A lone tryptophan sits in a helix of our target, a putative tRNA (adenine(37)-N6)-methyltransferase from Methanomicrobia, beside a stretch of loops. Against this site lay a 74-residue minibinder, two helices joined by a short loop. Every structure here was computed, and each outcome reflects a prediction about the interface, with no affinity ever measured.

The target sequence, possibly a single domain: METATYRIIGTIRSPFTDGDTTPIQSIFSEAEGAIEVAPGYADGLEGLDGFSHIYLLYHFHRVNGFSLRQRPFADGSRERGIFAIRHCNRPNPIGISLVEVIAVEGNTVRVRGIDVLDGTPLLDIKPYVRQFDHRDEVRSGWVDARRIEEVKVRSFSPKDLREYEESA

The starting binder: SALMREYEKVKRQIVDLKQRVRDAEETMEALLLGSSEADGERYKSASEFEDQGKKIIPKLERKAKELEKKLAAQ

The predicted pose of the binder on its target:
Amino acid sequence: METATYRIIGTIRSPFTDGDTTPIQSIFSEAEGAIEVAPGYADGLEGLDGFSHIYLLYHFHRVNGFSLRQRPFADGSRERGIFAIRHCNRPNPIGISLVEVIAVEGNTVRVRGIDVLDGTPLLDIKPYVRQFDHRDEVRSGWVDARRIEEVKVRSFSPKDLREYEESA
Amino acid sequence: SALMREYEKVKRQIVDLKQRVRDAEETMEALLLGSSEADGERYKSASEFEDQGKKIIPKLERKAKELEKKLAAQ
């Protein structure tokens, strides 16, 4: 299998650490963060302050292994292929977020809408360009039939099942 | 009675666990669109909970039937 190698160009700073609940996607986040670009790449930020929104491409650096399908229901219903979802356990553990630019200060980009863990390695930055990226009439596949924005993500621990099993 | 209290507890546990399994499934579906590794970890935990919880529910249902028979024999 042919491979490609990419440079880590910086680090994402975020208020979210291990164990924190992160927003599912940047559009649901009001959290502020910072993009620290390595000094050797900082010249690449020239002109970025004119954009209100940018894409972050980043590495899910703690991911081990992947699956080409995910089945959130044990009976196999609603199975989704990895390319029809954004789940991190994928062949190339790359994430994407669209965030708002607050300011560009030296090698640091201050942003709003951070949805990732602090310390996430940054792979690339690209501007959001309305003329290219906006579409009015789109279909979002299986997501259109769901109210994902209304789901409250909860924590679940298999240890909590002990009391049920003891009663059985 | 102690037997009646145990029966009512198991009945409540069945209803509660079924709801928690549904909540885990809903959570897992939302996490498929998550943007962080934390979402992957939460997905895995919810998946384990859902899988194990679905195996426990029939065991609780059998226990409830056993207790019901004992109560009927009093």
């Amino acid at each position: 299998m042919e491979t490609a190698t990419y440079r880590i160009i910086g680090t994402i700073r975020s208020p979210f650490t291990d164990g924190d609940t992160t927003p599912i996607q940047s559009i649901f986040s009001e959290a502020e963060g910072a993009i620290e670009v390595a000094p050797g790449y900082a010249d690449g930020l020239e002109g970025l302050d004119g954009f209100s929104h940018i894409y972050l491409l980043y590495h899910f650096h703690r991911v081990n292994g992947f699956s080409l399908r995910q089945r959130p229901f044990a009976d196999g219903s609603r199975e989704r292929g990895i390319f029809a979802i954004r789940h991190c356990n994928r062949p190339n553990p790359i994430g994407i977020s669209l965030v708002e630019v607050i300011a560009v200060e030296g090698n640091t980009v201050r942003v709003r809408g951070i949805d990732v863990l602090d310390g996430t390695p940054l792979l690339d930055i690209k501007p959001y360009v309305r003329q290219f990226d906006h579409r009015d009439e789109v279909r979002s596949g299986w997501v259109d039939a769901r109210r994902i924005e209304e789901v409250k993500v909860r924590s679940f621990s298999p240890k909590d099942l002990r009391e049920y099993e003891e009663s059985a | 009675s102690a037997l009646m209290r145990e029966y009512e507890k198991v009945k409540r546990q069945i209803v509660d666990l079924k709801q928690r399994v549904r909540d885990a499934e809903e959570t897992m579906e939302a996490l498929l669109l998550g943007s962080s590794e934390a979402d992957g970890e939460r997905y895995k935990s919810a998946s384990e909970f859902e899988d194990q919880g679905k195996k426990i529910i029939p065991k609780l249902e059998r226990k409830a039937k056993e207790l019901e028979k004992k109560l009927a024999a009093q």

A script made substitutions in the binder, always working from the best design so far, the baseline.

With Glu25→Ser/Ser36→Asn/Glu37→Asp, predicted affinity stayed about level. Asp37 kept glutamate's hydrogen bonds around target His61 and Arg62, and Asn36 still bonded to target Thr22, while Ser25 only grazed target Phe73. The baseline stood.

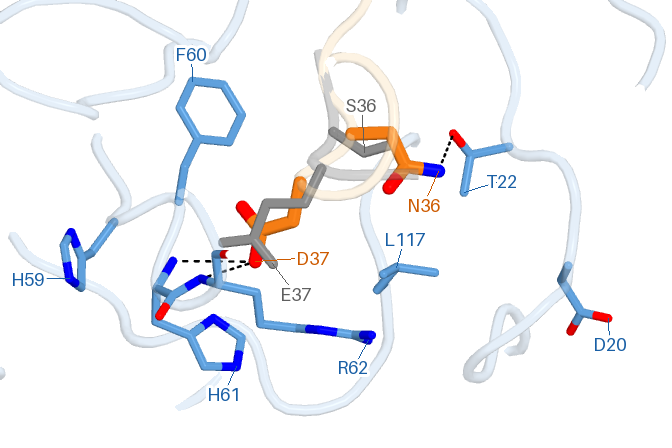
Glu37→Asp and Ser36→Asn near target Thr22, His61 and Arg62, with old side chains gray, new ones orange and target residues blue. Here and below, any dashes link polar atoms that lie close in one sampled model; the discussion ignores those that don't recur across predictions.

Predicted affinity fell sharply for Ser36→Ile/Glu37→Gln/Ile56→Glu. The complex could not be modelled reliably, so contacts offered no explanation. Ile56 had rested against target Leu161 and Tyr164, plausibly a poor place for a charge.

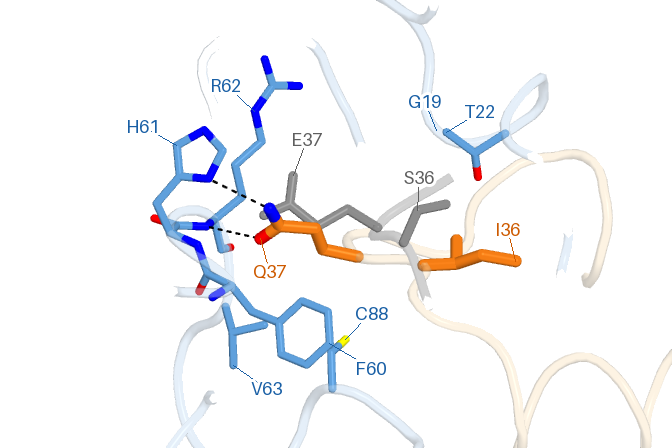
Glu37→Gln and Ser36→Ile beside target Thr22, His61 and Arg62.

Glu25→Ser/Gly34→Asp/Ser35→Asp lowered predicted affinity. The binder's Ser35 had hydrogen-bonded to target Ile24 and Asp115. Aspartate lost those bonds and put its negative charge near Asp115, a likely source of repulsion.

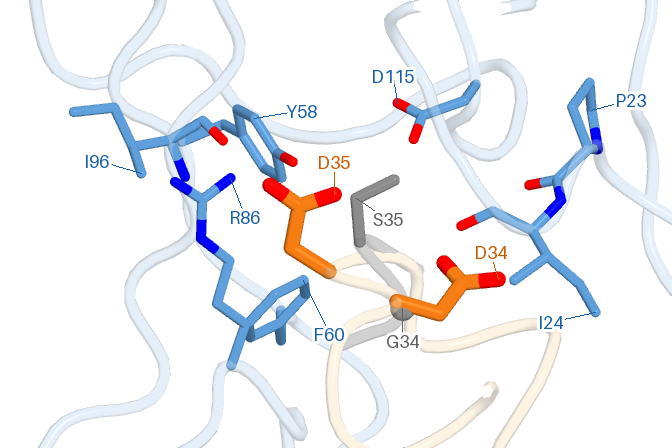
Ser35→Asp and Gly34→Asp near target Ile24, Tyr58 and Asp115.

For Leu32→Asp/Gly34→Leu/Glu50→Asp, predicted affinity was also lower. Asp32 kept a backbone bond to target His87 but gave up leucine's packing, including that against target Pro72 and Ile85. Leu34 reached target Ile24, yet binder Ser35 lost its backbone pairing there.

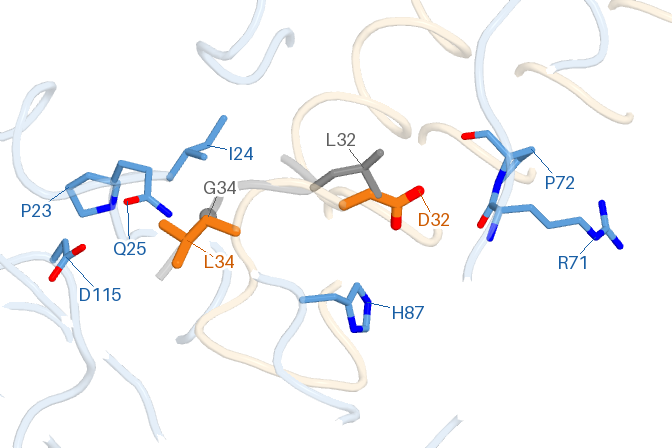
Leu32→Asp and Gly34→Leu near target Ile24, Pro72 and His87.

Leu32→Ile/Leu33→Trp/Tyr43→Ala brought a steep fall in predicted affinity. No trustworthy binding geometry emerged. Leu33 had nestled among target Trp142, Val143 and Ile148, where tryptophan may be too bulky, though the other substitutions could share the blame.

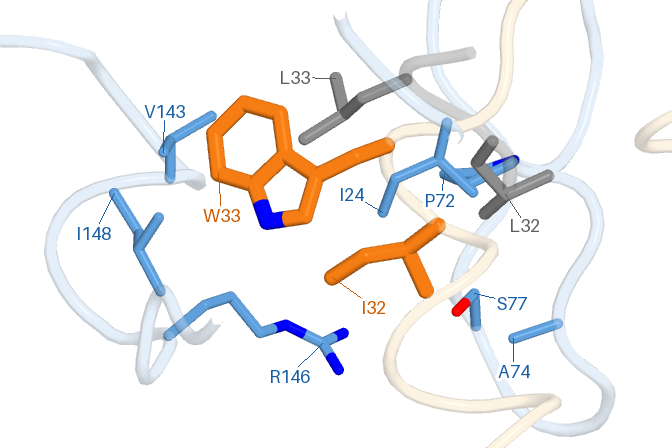
Leu33→Trp and Leu32→Ile near target Pro72, Val143 and Ile148.

Predicted affinity fell with Asp23→Met/Ser35→Leu. Met23 lay against target Arg154 and Phe156 just as aspartate had. Leu35, with no hydroxyl to offer, lost all of serine's hydrogen bonds, making it the likelier cause.

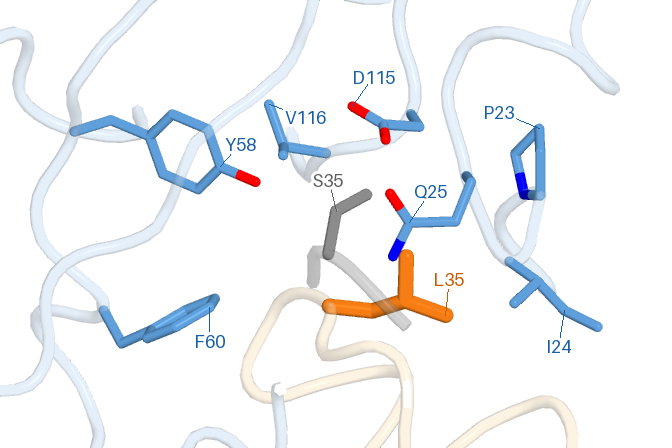
Ser35→Leu near target Ile24, Tyr58 and Asp115.

With Arg20→Leu/Glu37→Tyr, predicted affinity rose. Tyr37, at the start of the second helix, exchanged hydrogen bonds for packing against target Arg62, Val63 and Leu117, a surface that may suit a broad ring. Leu20 gave up a salt bridge to target Asp160 and touched target Lys159 instead. This design became the baseline.

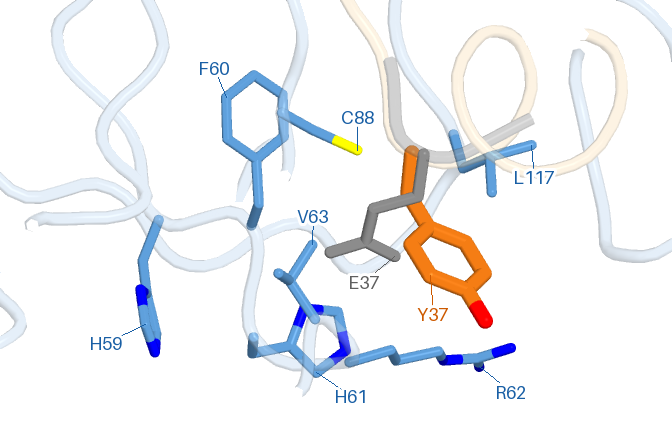
Glu37→Tyr beside target Arg62, Val63 and Leu117.

Glu48→Ala/Glu50→Tyr/Gly53→Ala raised predicted affinity. Ala48 now met target Pro158, and Ala53 met target Leu161, where the old residues had made little or no contact. Alanine also favors a helix more than glycine does. Tyr50, like the glutamate before it, only brushed target Arg71. All three were carried forward.

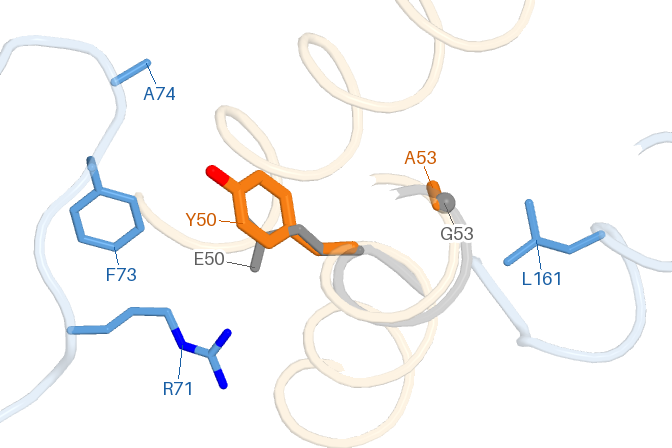
Glu50→Tyr and Gly53→Ala near target Arg71, Phe73 and Leu161.

Predicted affinity was higher with Glu25→Lys/Gln52→Glu/Lys54→Leu. Lys25 still lay on target Phe73 but added a salt bridge to target Asp75 and a hydrogen bond to target Ser77, suggesting a useful charge match. Binder Tyr50 settled against target Arg71 and Phe73. Leu54 hardly touched the target, and Glu52 sat near the like charge of target Glu165, so neither obviously helped. The three entered the baseline together.

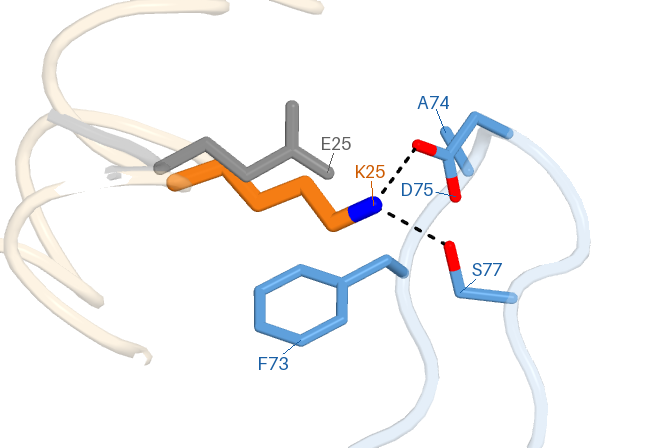
Glu25→Lys beside target Phe73, Asp75 and Ser77.

Ala38→Gln/Gly40→Ser/Phe49→Leu gave lower predicted affinity. Gln38 and Ser40 gained hydrogen bonds to target Asp20 and Asn89, and Leu49 still reached target Phe156 and Leu161. Losing the aromatic ring, or binder Ser35's backbone pairing, may have outweighed those gains.

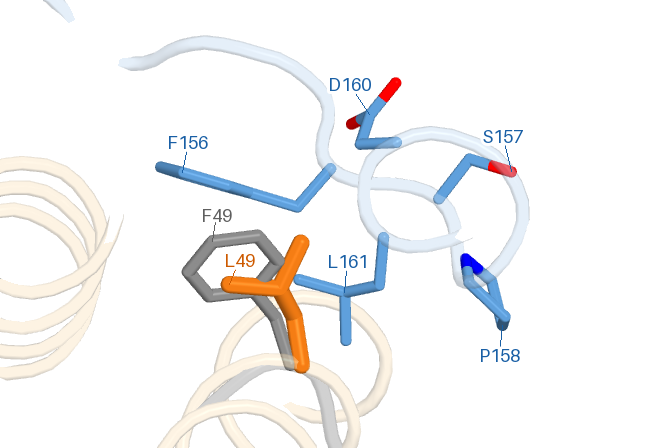
Phe49→Leu near target Phe156, Asp160 and Leu161.

Met4→Arg/Arg5→Ala/Lys70→Leu left predicted affinity essentially unchanged. These positions, near the binder's ends, made no lasting contact with the target before or after. The baseline was kept.

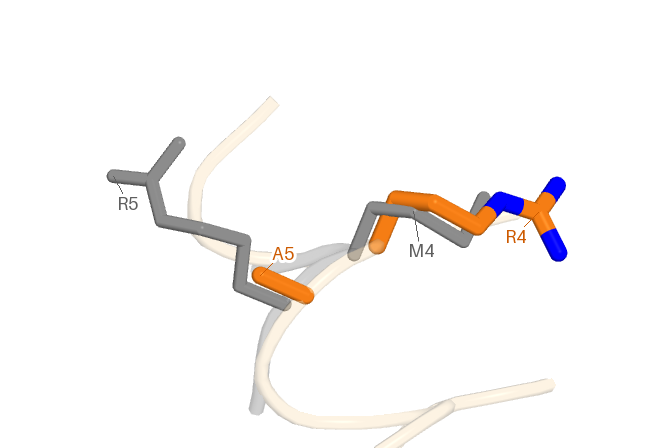
Met4→Arg and Arg5→Ala, with no target residue close enough to draw.

Predicted affinity held roughly steady for Met4→Arg/Asp39→Ala/Lys70→Leu. Asp39 had only skimmed target Thr22, Pro23 and Ile24, so alanine probably had little to lose. The baseline stayed as it was.

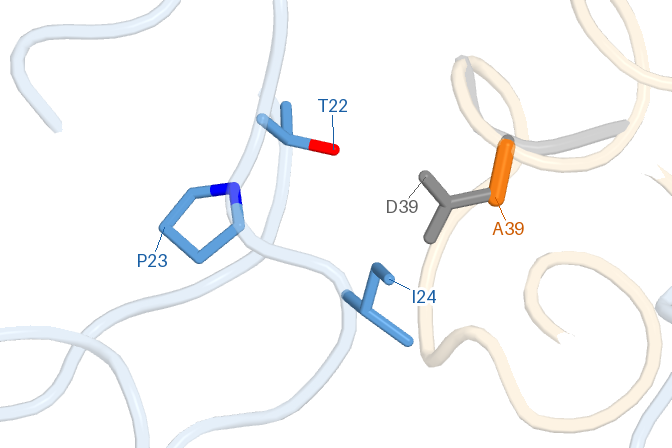
Asp39→Ala near target Thr22, Pro23 and Ile24.

With Met28→Trp/Leu33→Ile/Ala53→Met, predicted affinity fell a long way. Trp28 and Met53 kept their predecessors' partners, perhaps with crowding. Ile33 remained beside target Trp142 but lost the backbone bond to target Gln25. The contacts did not fully explain so large a drop.

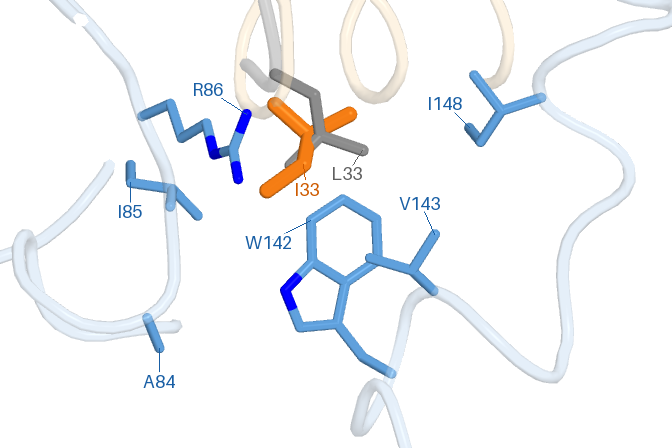
Leu33→Ile among target Ile85, Trp142, Val143 and Ile148.

Leu32→Glu/Leu33→Phe/Asp39→Lys lowered predicted affinity. Glu32 gained a bond to target Gln70, Phe33 extended to target Ile85 and Arg86, and Lys39 bonded around target Thr22. Yet binder Ser35 lost its bonds to target Ile24, hinting that the new contacts displaced the loop.

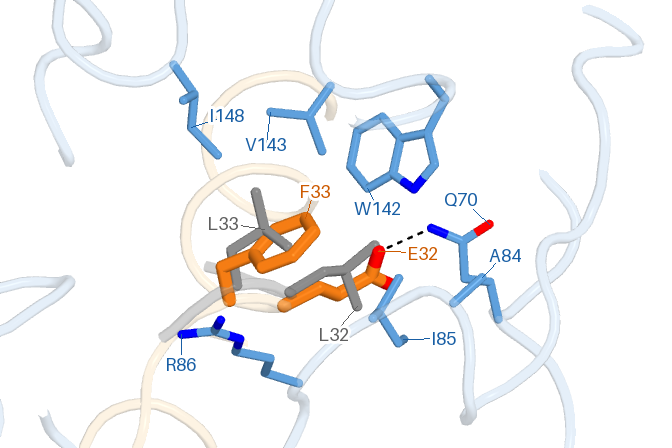
Leu33→Phe and Leu32→Glu near target Gln70, Ile85 and Trp142.

Predicted affinity was far lower for Gln13→Phe/Leu17→Tyr/Ser45→Met. Phe13 lost glutamine's bond to target Ser167, Met45 lost serine's bond to the target Phe156 backbone, and Tyr17 left target Tyr164. Binder Ile56 also came away from target Leu161, Tyr164 and Glu165, as though the rings had shifted that helix.

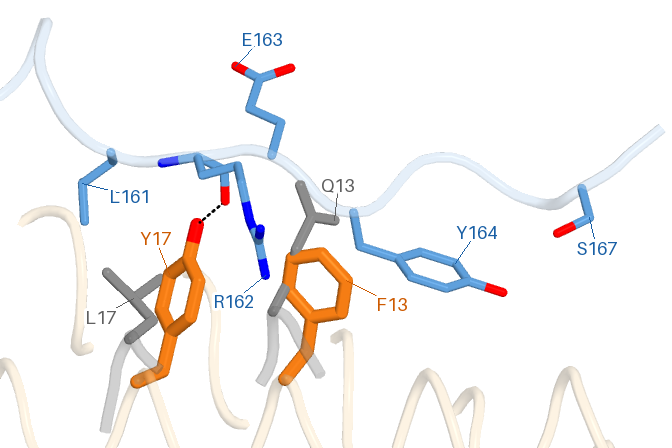
Gln13→Phe and Leu17→Tyr near target Leu161, Tyr164 and Ser167.

For Leu17→Ile/Ala24→Leu/Ala46→Leu, predicted affinity fell heavily. Ile17 still met target Tyr164, and both new leucines met target Phe156, as the alanines had. Extra bulk may have pushed the partners apart, since binder Asp23 and Leu31 lost their packing on target Phe156 and Val153, respectively.

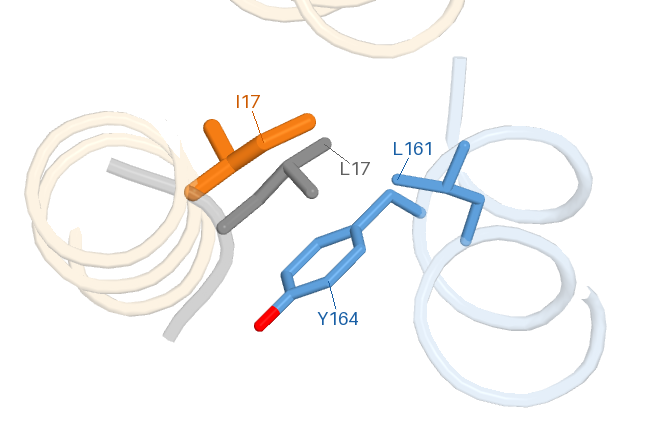
Leu17→Ile near target Leu161 and Tyr164.

Leu17→Met/Leu32→Ala/Arg42→Ile reduced predicted affinity. Met17 stayed on target Tyr164. Ala32 kept its backbone bonds but no longer packed against target His87, and Ile42 lost arginine's bond to the target Thr22 backbone. Either loss could have mattered.

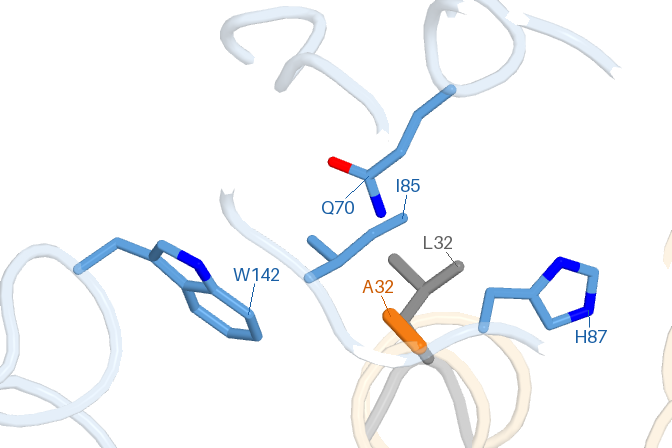
Leu32→Ala near target Ile85 and His87.

Predicted affinity was lower with Leu20→Phe/Tyr37→Asp/Tyr50→Glu. Phe20 gained packing on target Tyr164, and Asp37 restored hydrogen bonds around target His61. However, Asp37 lost touch with target Val63 and Glu50 with target Arg71 and Phe73, which suggests that one or both tyrosines had been useful.

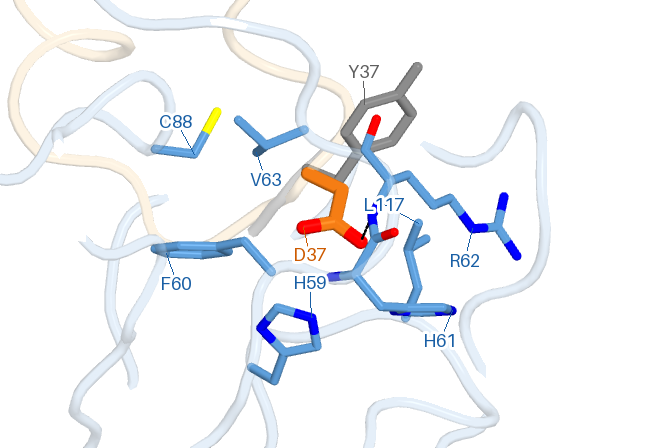
Tyr37→Asp beside target His61, Arg62 and Val63.

The best design overall combined Arg20→Leu/Glu37→Tyr, Glu48→Ala/Glu50→Tyr/Gly53→Ala and Glu25→Lys/Gln52→Glu/Lys54→Leu. Its interface was modelled with confidence, and its predicted affinity was far higher than at the start.

Its sequence: SALMREYEKVKRQIVDLKQLVRDAKETMEALLLGSSYADGERYKSASAFYDEALKIIPKLERKAKELEKKLAAQ

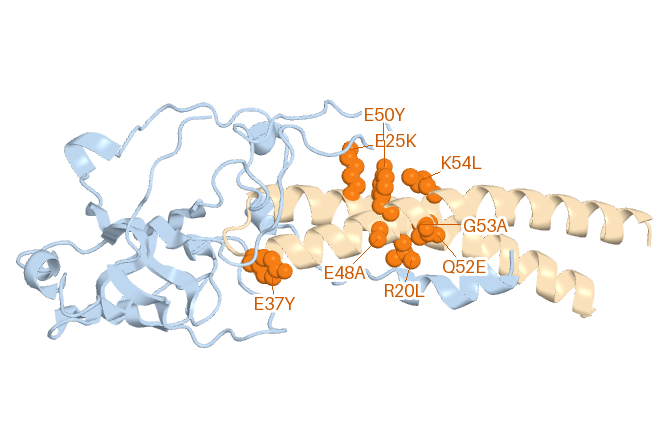
The final complex, with the target pale blue, the binder pale orange and side chains that differ from the start as orange spheres.

What does this target want? Substitutions came in groups, so individual preferences remain inferences. Around the binder's turn, the predictions favor Leu32 against target Ile85 and His87, Leu33 against target Trp142, Val143 and Ile148, and a small, polar Ser35 bonding to target Ile24 and Asp115. Every design that replaced one of these had lower predicted affinity.

Farther out, they favor tyrosines at binder positions 37 and 50, against target Arg62/Val63 and Arg71/Phe73, and a lysine at 25 facing target Asp75. Target Phe156 and Leu161 appear to suit the binder's Phe49 and its small alanines at 24, 46 and 53, while target Tyr164 suits binder Gln13, Leu17 and Ile56. The predictions argue against enlarging those alanines, placing an acid next to target Asp115, or adding hydrogen bonds at the expense of those that hold the binder's loop.